# Mutating a minibinder against a Roadblock/LAMTOR2 domain-containing protein

The target is a Roadblock/LAMTOR2 domain-containing protein from Pseudomonadota.

Target sequence, possibly a single domain of the protein: MGSRLDEVLDDIRGRHDFTAVLVVSDDGLVLGHSGDLAQAGQGAAAFIPDLIAMSERVGKYADFGEMAMASLVFERPTRMVVARKVEATTTKQQIFLVVDTAKTFPGLGGEVKRLGQEIIQVVTMATGGAKNDE

Starting sequence of the 84-residue minibinder: MTEDEYDDRMFEIMELALRLLKRHPGEFVAAIHSQGGRIALTLFDRRKDRSATRFLDLRDEDRAAALARVERAFDELVAELRRS

A model of the two together, with the target as the first chain:
């Protein structure tokens, strides 16, 4: 199941020339990946679960509700790491699509959302199988 | 506004943040957290391991007004981080 998700993520990364693509849960479990998120700042991969957790704490304290999207933006070198919530699970876990890119283009925001929708069935199978083994 | 339009605005805010970061080369990293039309903008001072955050409710703002508010919040954060 992880290898199927990895294959889909490889296709997404190649189609958009992203540096890395990752699917993670809110408790930090990496469900699938393509590319080397660690190389793009070594600490970047380690910070994704913390970024998600911080987003949820900020949303709770600021009465924003559940986080839909969080990002890190770097200028030197130019780089954006975007985590977007995937509406794919019937479980209590929240699942995020994470994109690491050195480039922007018009419509990137809408495209990241569509990519999240594109992977829903694969992510649902991966999390549904894990949930059912409880 | 629809959820898709708020998601697109989030990415416009990310692009704006990149342009604003370039006005302060090497000094900051930006984090942007969003839910609907509400955002939290955080700047991290790369040299001093410190951060500050502004909360913005952009739900009833047109695009130009929303981006202008983000730029003002960014500038306020820079000033705050430089003072301490």
């Amino acid at each position: 199941m992880g290898s199927r998700l990895d294959e889909v993520l490889d296709d997404i990364r190649g189609r958009h020339d992203f540096t890395a693509v990752l699917v993670v849960s809110d408790d930090g479990l990496v469900l699938g990946h393509s590319g080397d998120l660690a190389q793009a700042g070594q600490g970047a991969a380690a910070f994704i679960p913390d970024l998600i957790a911080m987003s949820e704490r900020v949303g709770k304290y600021a009465d924003f509700g559940e986080m839909a999207m969080a990002s890190l933006v770097f200028e030197r070198p130019t780089r954006m790491v975007v985590a977007r919530k995937v509406e794919a699970t019937t479980t209590k876990q929240q699942i995020f699509l994470v994109v690491d890119t050195a480039k922007t283009f018009p419509g990137l925001g809408g495209e990241v959302k569509r990519l999240g929708q594109e992977i829903i069935q694969v992510v649902t199978m991966a999390t549904g199988g894990a949930k059912n083994d409880e | 506004m629809t959820e898709d339009e708020y998601d697109d605005r989030m990415f416009e805010i990310m692009e704006l943040a990149l342009r604003l970061l370039k006005r302060h080369p090497g000094e900051f990293v930006a984090a942007i957290h969003s839910q609907g039309g509400r955002i939290a903008l955080t700047l991290f001072d790369r040299r001093k391991d410190r951060s500050a955050t502004r909360f913005l409710d952009l739900r009833d703002e047109d695009r130009a007004a929303a981006l202008a508010r983000v730029e003002r919040a960014f500038d306020e954060l820079v000033a705050e981080l430089r003072r301490s």

All structures and changes in binding described here are computed predictions, not laboratory measurements.

## The paired strands and their surroundings

The first design carries the binder mutation R46Y and is predicted to bind about as tightly as the starting sequence. R46 lies in a loop and only grazes the target's R76, while the tyrosine finds no stable partner, so little is given up or gained. The starting sequence remains the incumbent, the best design so far and the one on which the next is built.

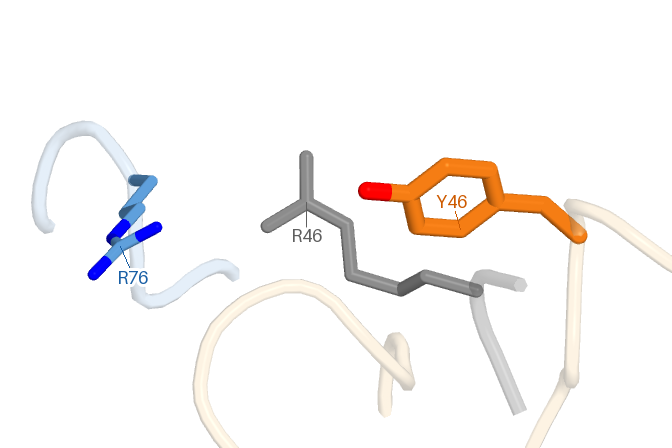
R46Y is shown beside the target's R76, with the old side chain in gray, the new one in orange and the target's residue in blue. Only one of the repeated predictions is pictured each time, with dashes for its possible hydrogen bonds; a bond that most other predictions lack is treated as absent in the text.

The predicted effect of A30M on binding is negligible, and the mutation is not kept. Position 30, in the binder's first strand, pairs with the target's V73 through backbone hydrogen bonding. Alanine and methionine offer the same backbone groups, and the longer side chain adds no contact.

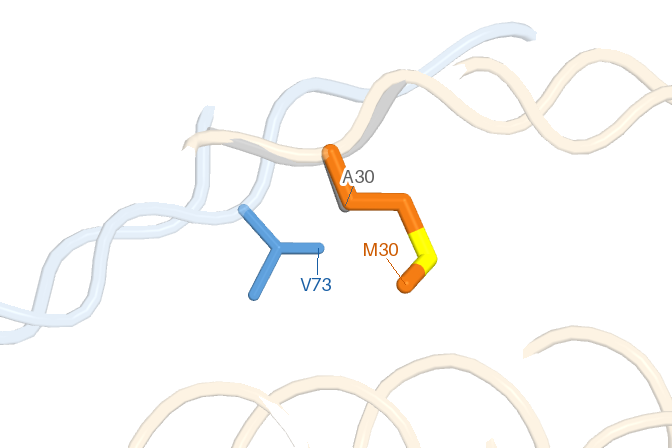
A30M is shown with the target's V73.

Modelling indicates that A30E also leaves the strength of the interface about the same, so the incumbent stands. The backbone pairing with the target's V73 survives, although elsewhere the binder's E15 loses contact with the target's T104. Small, hydrophobic and charged residues all fare alike at position 30, which suggests that it contributes mainly through its main chain.

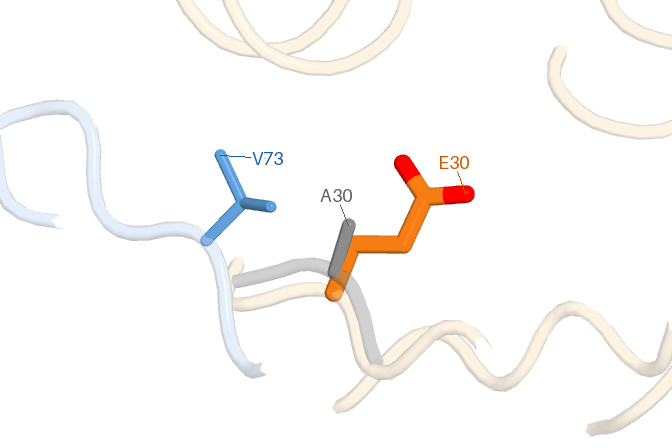
A30E is shown with the target's V73.

The design combining F11Q and P25H is expected to bind about as tightly as the incumbent, and neither mutation is retained. In the binder's first helix, F11 rests against the target's L108, whereas glutamine lies against the target's T104 and hydrogen-bonds to it. In a binder loop, P25 only brushes the target's E75 and R76, whereas histidine makes a backbone hydrogen bond to R76.

Nearby contacts are reshuffled. The binder's L21 trades the target's E75 for F74, and its K22 and V29 reach the target's E75 and F47, respectively. Meanwhile the binder's G26 loses its hydrogen bond to the target's E75, and its E15 leaves the target's T104. These gains and losses may offset one another.

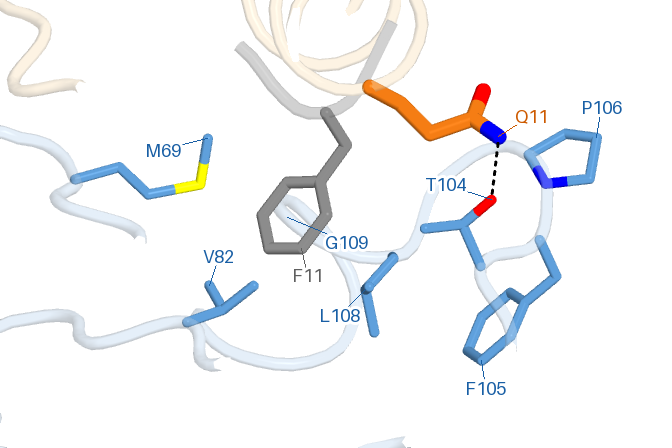
F11Q is shown among target residues including M69, V82, T104 and L108.

For E3I, the computed effect on binding is essentially nil, and the incumbent is unchanged. Glutamate and isoleucine alike make only marginal contact with the target's K113 from the start of the binder's first helix, so the new hydrophobic side chain appears to find nothing to bury itself against.

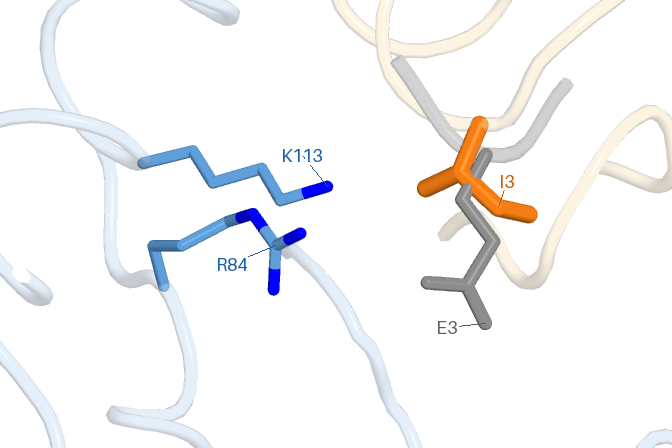
E3I is shown near the target's R84 and K113.

According to the model, A31V neither strengthens nor weakens the interface appreciably, and it is set aside. Alanine in the binder's first strand scarcely reaches the target's S71 and L72, while the larger valine settles against L72. The binder's E3 also gains a salt bridge to the target's R84, and its D8 meets the target's G107 and hydrogen-bonds to the backbone of G109. The contacts do not explain why these additions bring no benefit.

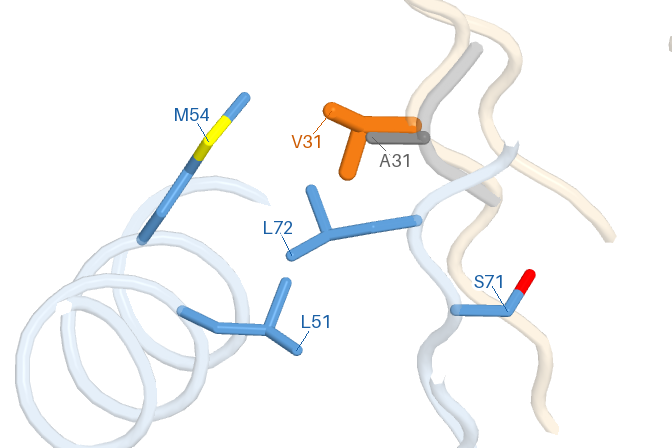
A31V is shown with the target's L51, M54, S71 and L72.

The F11Y complex is predicted to be about as tight as that of the incumbent, which keeps its phenylalanine. With a hydroxyl added, the ring exchanges the target's L108 for T104, F105 and P106, and the binder's H33 gains a hydrogen bond to the backbone of the target's L51. Like glutamine before it, the more polar side chain associates with the target's T104, apparently an even trade.

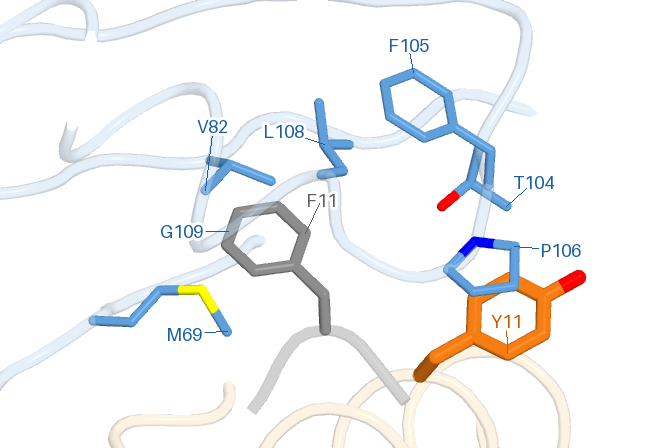
F11Y is shown among target residues including T104, F105, P106 and L108.

## The target's L51–A62 helix and the loops around the site

R38Q has a neutral predicted effect on binding and is not carried forward. From the binder's second strand, arginine lies against the target's F64 and hydrogen-bonds to the backbone of D63 and F64. The shorter glutamine keeps the packing but loses the hydrogen bonds. They may be worth little here, since water can also satisfy the backbone of a loop.

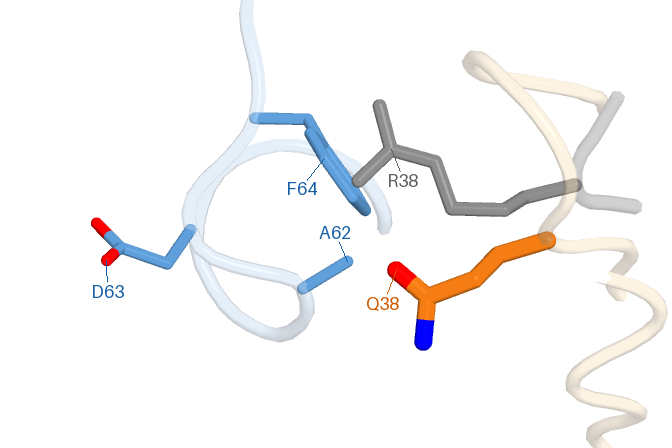
R38Q is shown with the target's A62, D63 and F64.

The model finds the interface about as strong with E27L as without it, so the incumbent stays. The glutamate, in a binder loop, only skims the target's E75, and leucine makes no lasting contact. Removing an acid near another acid can relieve repulsion, but this pair seems too loosely associated to matter.

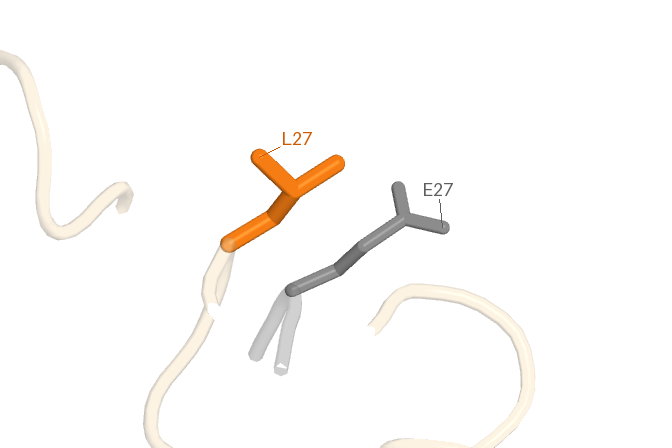
E27L is shown with no target residue close enough to be drawn.

The H33F design is predicted to bind more tightly than the incumbent and takes its place. Histidine, in the binder's first strand, contacts the target's M54, S55 and A70 and hydrogen-bonds to S55. Phenylalanine forfeits that bond but keeps those neighbours and adds the target's L51, V58 and M67. Elsewhere, the binder's D8 meets the target's G107, and its I32 gains further backbone hydrogen bonding to the target's S71. The surface between the target's helix and strand is largely nonpolar, so a hydrophobic ring probably suits it better than a polar imidazole, which costs more to remove from water.

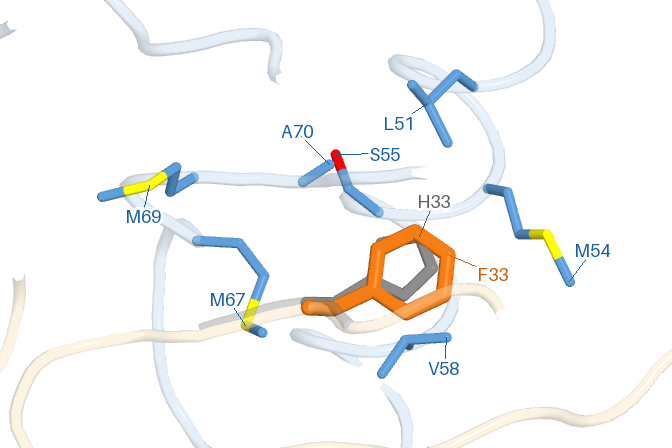
H33F is shown among target residues including L51, M54, S55, V58, M67 and A70.

The predicted effect of P25F on binding is unfavorable, and proline is retained. In place of the proline's faint contact with the target's E75 and R76, phenylalanine makes a backbone hydrogen bond to R76 but gains no steady packing. The binder's K22 reaches the target's E75, while its G26 loses the hydrogen bond to that residue, and the contacts just gained by its D8 and I32 disappear. Proline may help to shape this loop. However, P25H accompanies a similar rearrangement at no net cost in the F11Q design, so the loss of proline is not a sufficient explanation.

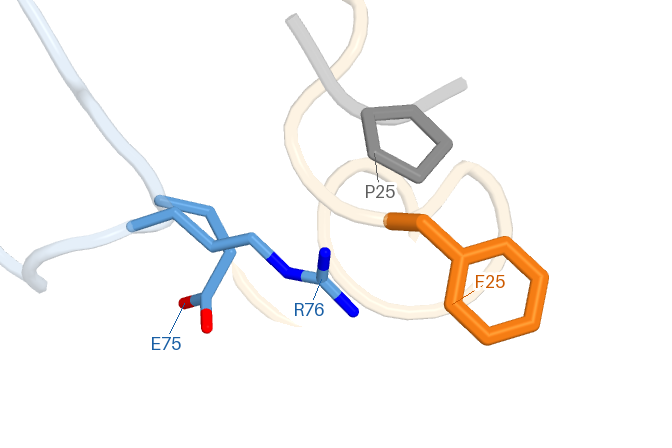
P25F is shown with the target's E75 and R76.

Modelling indicates that D7N and F44Y together weaken the interface, and both are dropped. D7, in the binder's first helix, contacts the target's M69 and G109 and forms a salt bridge with R84; the neutral asparagine keeps only G109. In the binder's second strand, F44 leans on the target's M54, whereas tyrosine holds no stable contact. The binder's D8 also leaves the target's G107. The lost charge pair, the lost hydrophobic packing or both could be responsible.

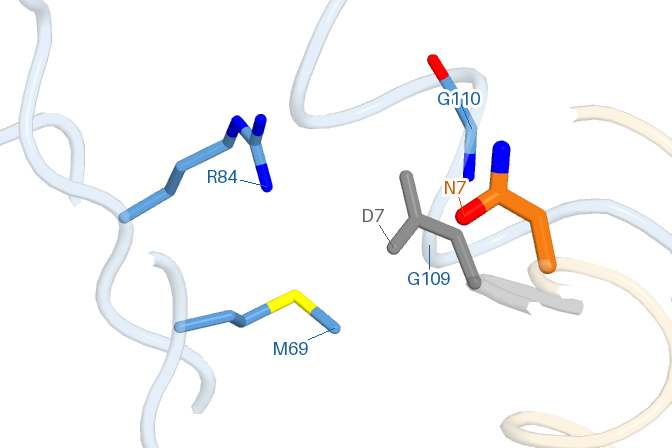
D7N is shown with the target's M69, R84, G109 and G110.

The design carrying L18V and F33E is expected to bind less tightly than the incumbent and is discarded. In the binder's first helix, valine keeps the leucine's contacts with the target's V73 and T78 but not E75. Glutamate at position 33 keeps the target's M54, V58 and A70 but loses L51, S55 and M67, and the binder's Q35 also parts from M67. Placing a charge on this nonpolar surface is a plausible penalty, though it cannot be separated from the shortening at position 18.

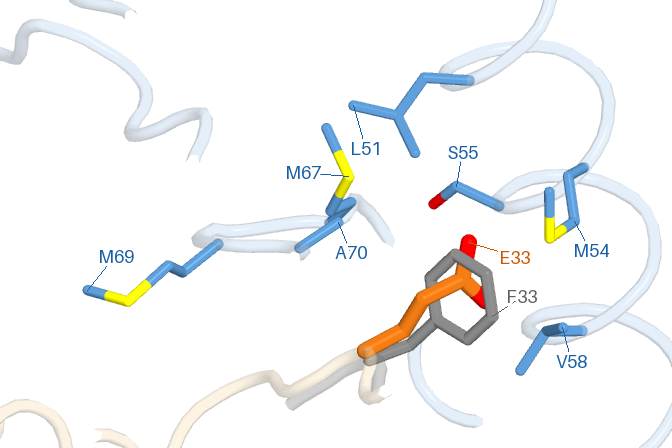
F33E is shown among target residues including L51, M54, S55, V58, M67 and A70.

## The binder's first helix and second strand

D8N has a favorable predicted effect on binding and joins H33F in the incumbent. Aspartate in the binder's first helix touches the target's G107 and hydrogen-bonds to the backbone of G109. Asparagine preserves both interactions and also bonds to the backbone of the target's G110. Glycines leave the main chain accessible, and an amide can both donate and accept hydrogen bonds where a carboxylate only accepts, which may explain the better fit.

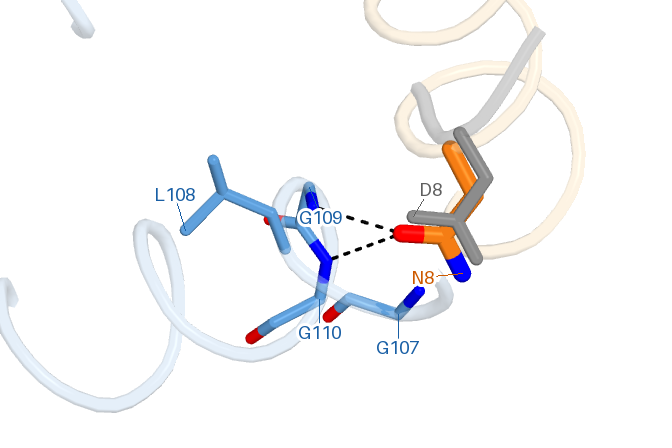
D8N is shown with the target's G107, L108, G109 and G110.

In the model, I39V leaves the strength of the interface essentially intact, and the incumbent is unchanged. Both side chains, in the binder's second strand, make only glancing contact with the target's F64, so trimming away a carbon removes little from the interface.

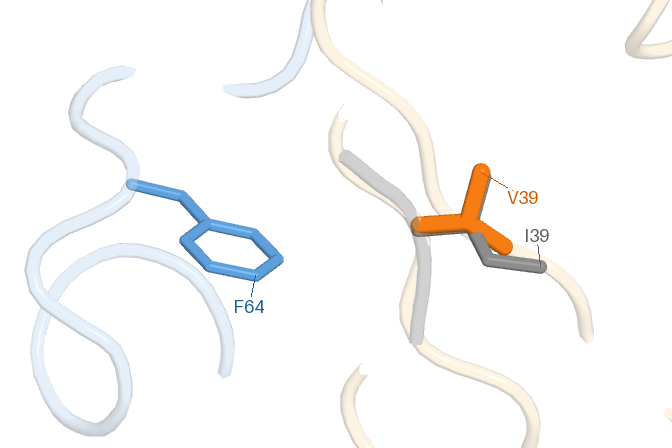
I39V is shown near the target's F64.

The L18A design is predicted to bind far less tightly than the incumbent and is not adopted. Leucine extends from the binder's first helix onto the target's V73, E75 and T78, which alanine hardly reaches. Gains elsewhere do not compensate: the binder's L21 meets the target's F74, its K22 hydrogen-bonds to the target's T78, and its R38 bonds to the backbone of the target's F64. In this sequence, the truncation probably leaves the helix poorly packed against the target's sheet.

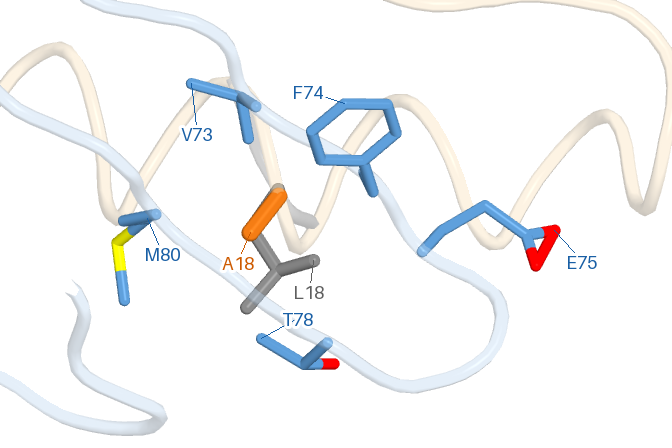
L18A is shown with the target's V73, F74, E75, T78 and M80.

The computed effect of N8D with F11M is unfavorable, so the incumbent keeps N8 and F11. The restored aspartate loses the hydrogen bonds to the target's G109 and G110 and only grazes G107. The incumbent's F11 spans the target's M69, V82, T104, L108 and G109, of which methionine retains just L108, although the binder's A40 gains contact with the target's V58. Undoing D8N is already expected to cost affinity, so any further penalty from losing the broad aromatic ring remains uncertain.

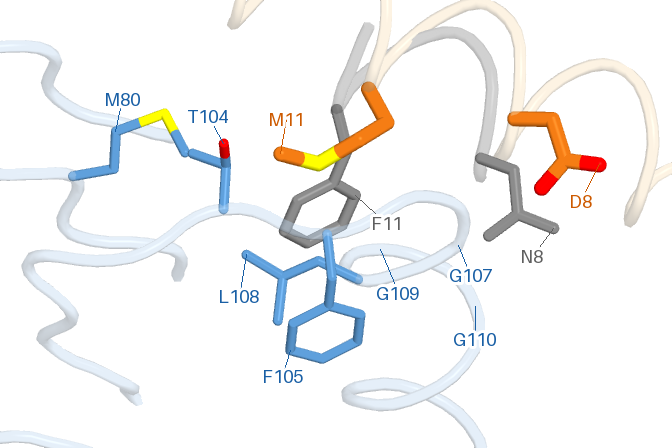
F11M and N8D are shown among target residues including T104, G107, L108, G109 and G110.

Modelling indicates that M14I with L18A strengthens the interface, and this design becomes the incumbent. M14, a helical turn from position 18, contacts the target's S71, V73, M80 and V82, and isoleucine keeps all but V73. Alanine again gives up the leucine's packing, only brushing the target's V73, T78 and M80. The binder's F11 now reaches the target's V112, and its L21 and K22 again engage the target's F74 and T78.

Because L18A alone is strongly unfavorable in the same predicted background, the reversal can be assigned to M14I. The L21 and K22 contacts occur in both designs and cannot by themselves account for it. The compact, branched isoleucine may let the helix seat differently when position 18 is small, but the contacts do not establish this, and M14I is untested alongside L18.

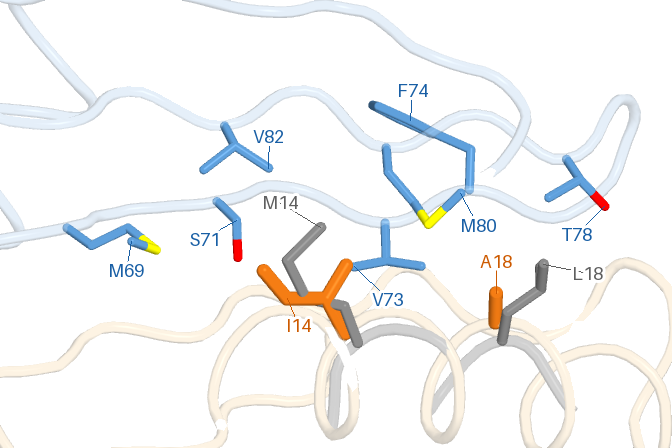
M14I and L18A are shown among target residues including S71, V73, T78, M80 and V82.

## The interface as a whole

The best design overall carries D8N, M14I, L18A and H33F. It is predicted to bind far better than the starting sequence, and its interface is modelled with confidence.

Final sequence: MTEDEYDNRMFEIIELAARLLKRHPGEFVAAIFSQGGRIALTLFDRRKDRSATRFLDLRDEDRAAALARVERAFDELVAELRRS

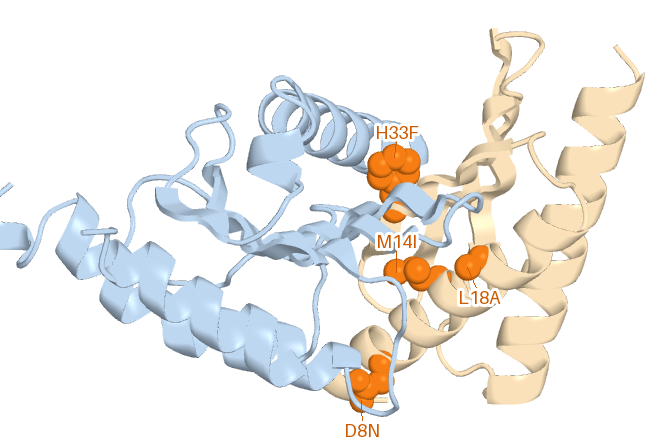
The final complex is shown with the target in pale blue, the binder in pale orange and the side chains changed by D8N, M14I, L18A and H33F as orange spheres.

The predictions favor a binder that pairs the backbone of positions 30, 32 and 34 with the target's A68–V73 strand and covers the nonpolar surfaces on either side. Toward the target's L51, M54 and V58, they favor a hydrophobic ring at position 33. Along the binder's first helix, they favor isoleucine at 14, against the target's M80 and V82, together with alanine at 18, and an amide at 8 to meet the backbone of the target's G109 and G110. The best design also keeps F11 against the target's L108 and V112, and D7 paired with the target's R84, although tyrosine is tolerated at 11 in the starting sequence and the role of D7 is never isolated.

The predictions disfavor alanine at binder position 18 while methionine remains at 14, and phenylalanine at 25. Less certainly, because the mutations come in pairs, they disfavor a negative charge at 33 and the loss of the acid at 7 or the phenylalanine at 44. The substitutions tried at binder positions 3, 27, 30, 31, 38, 39 and 46 offer no predicted gain. Positions 14 and 18 are best chosen together, since the same small side chain appears in both a much weaker and a stronger predicted complex, depending on its neighbour.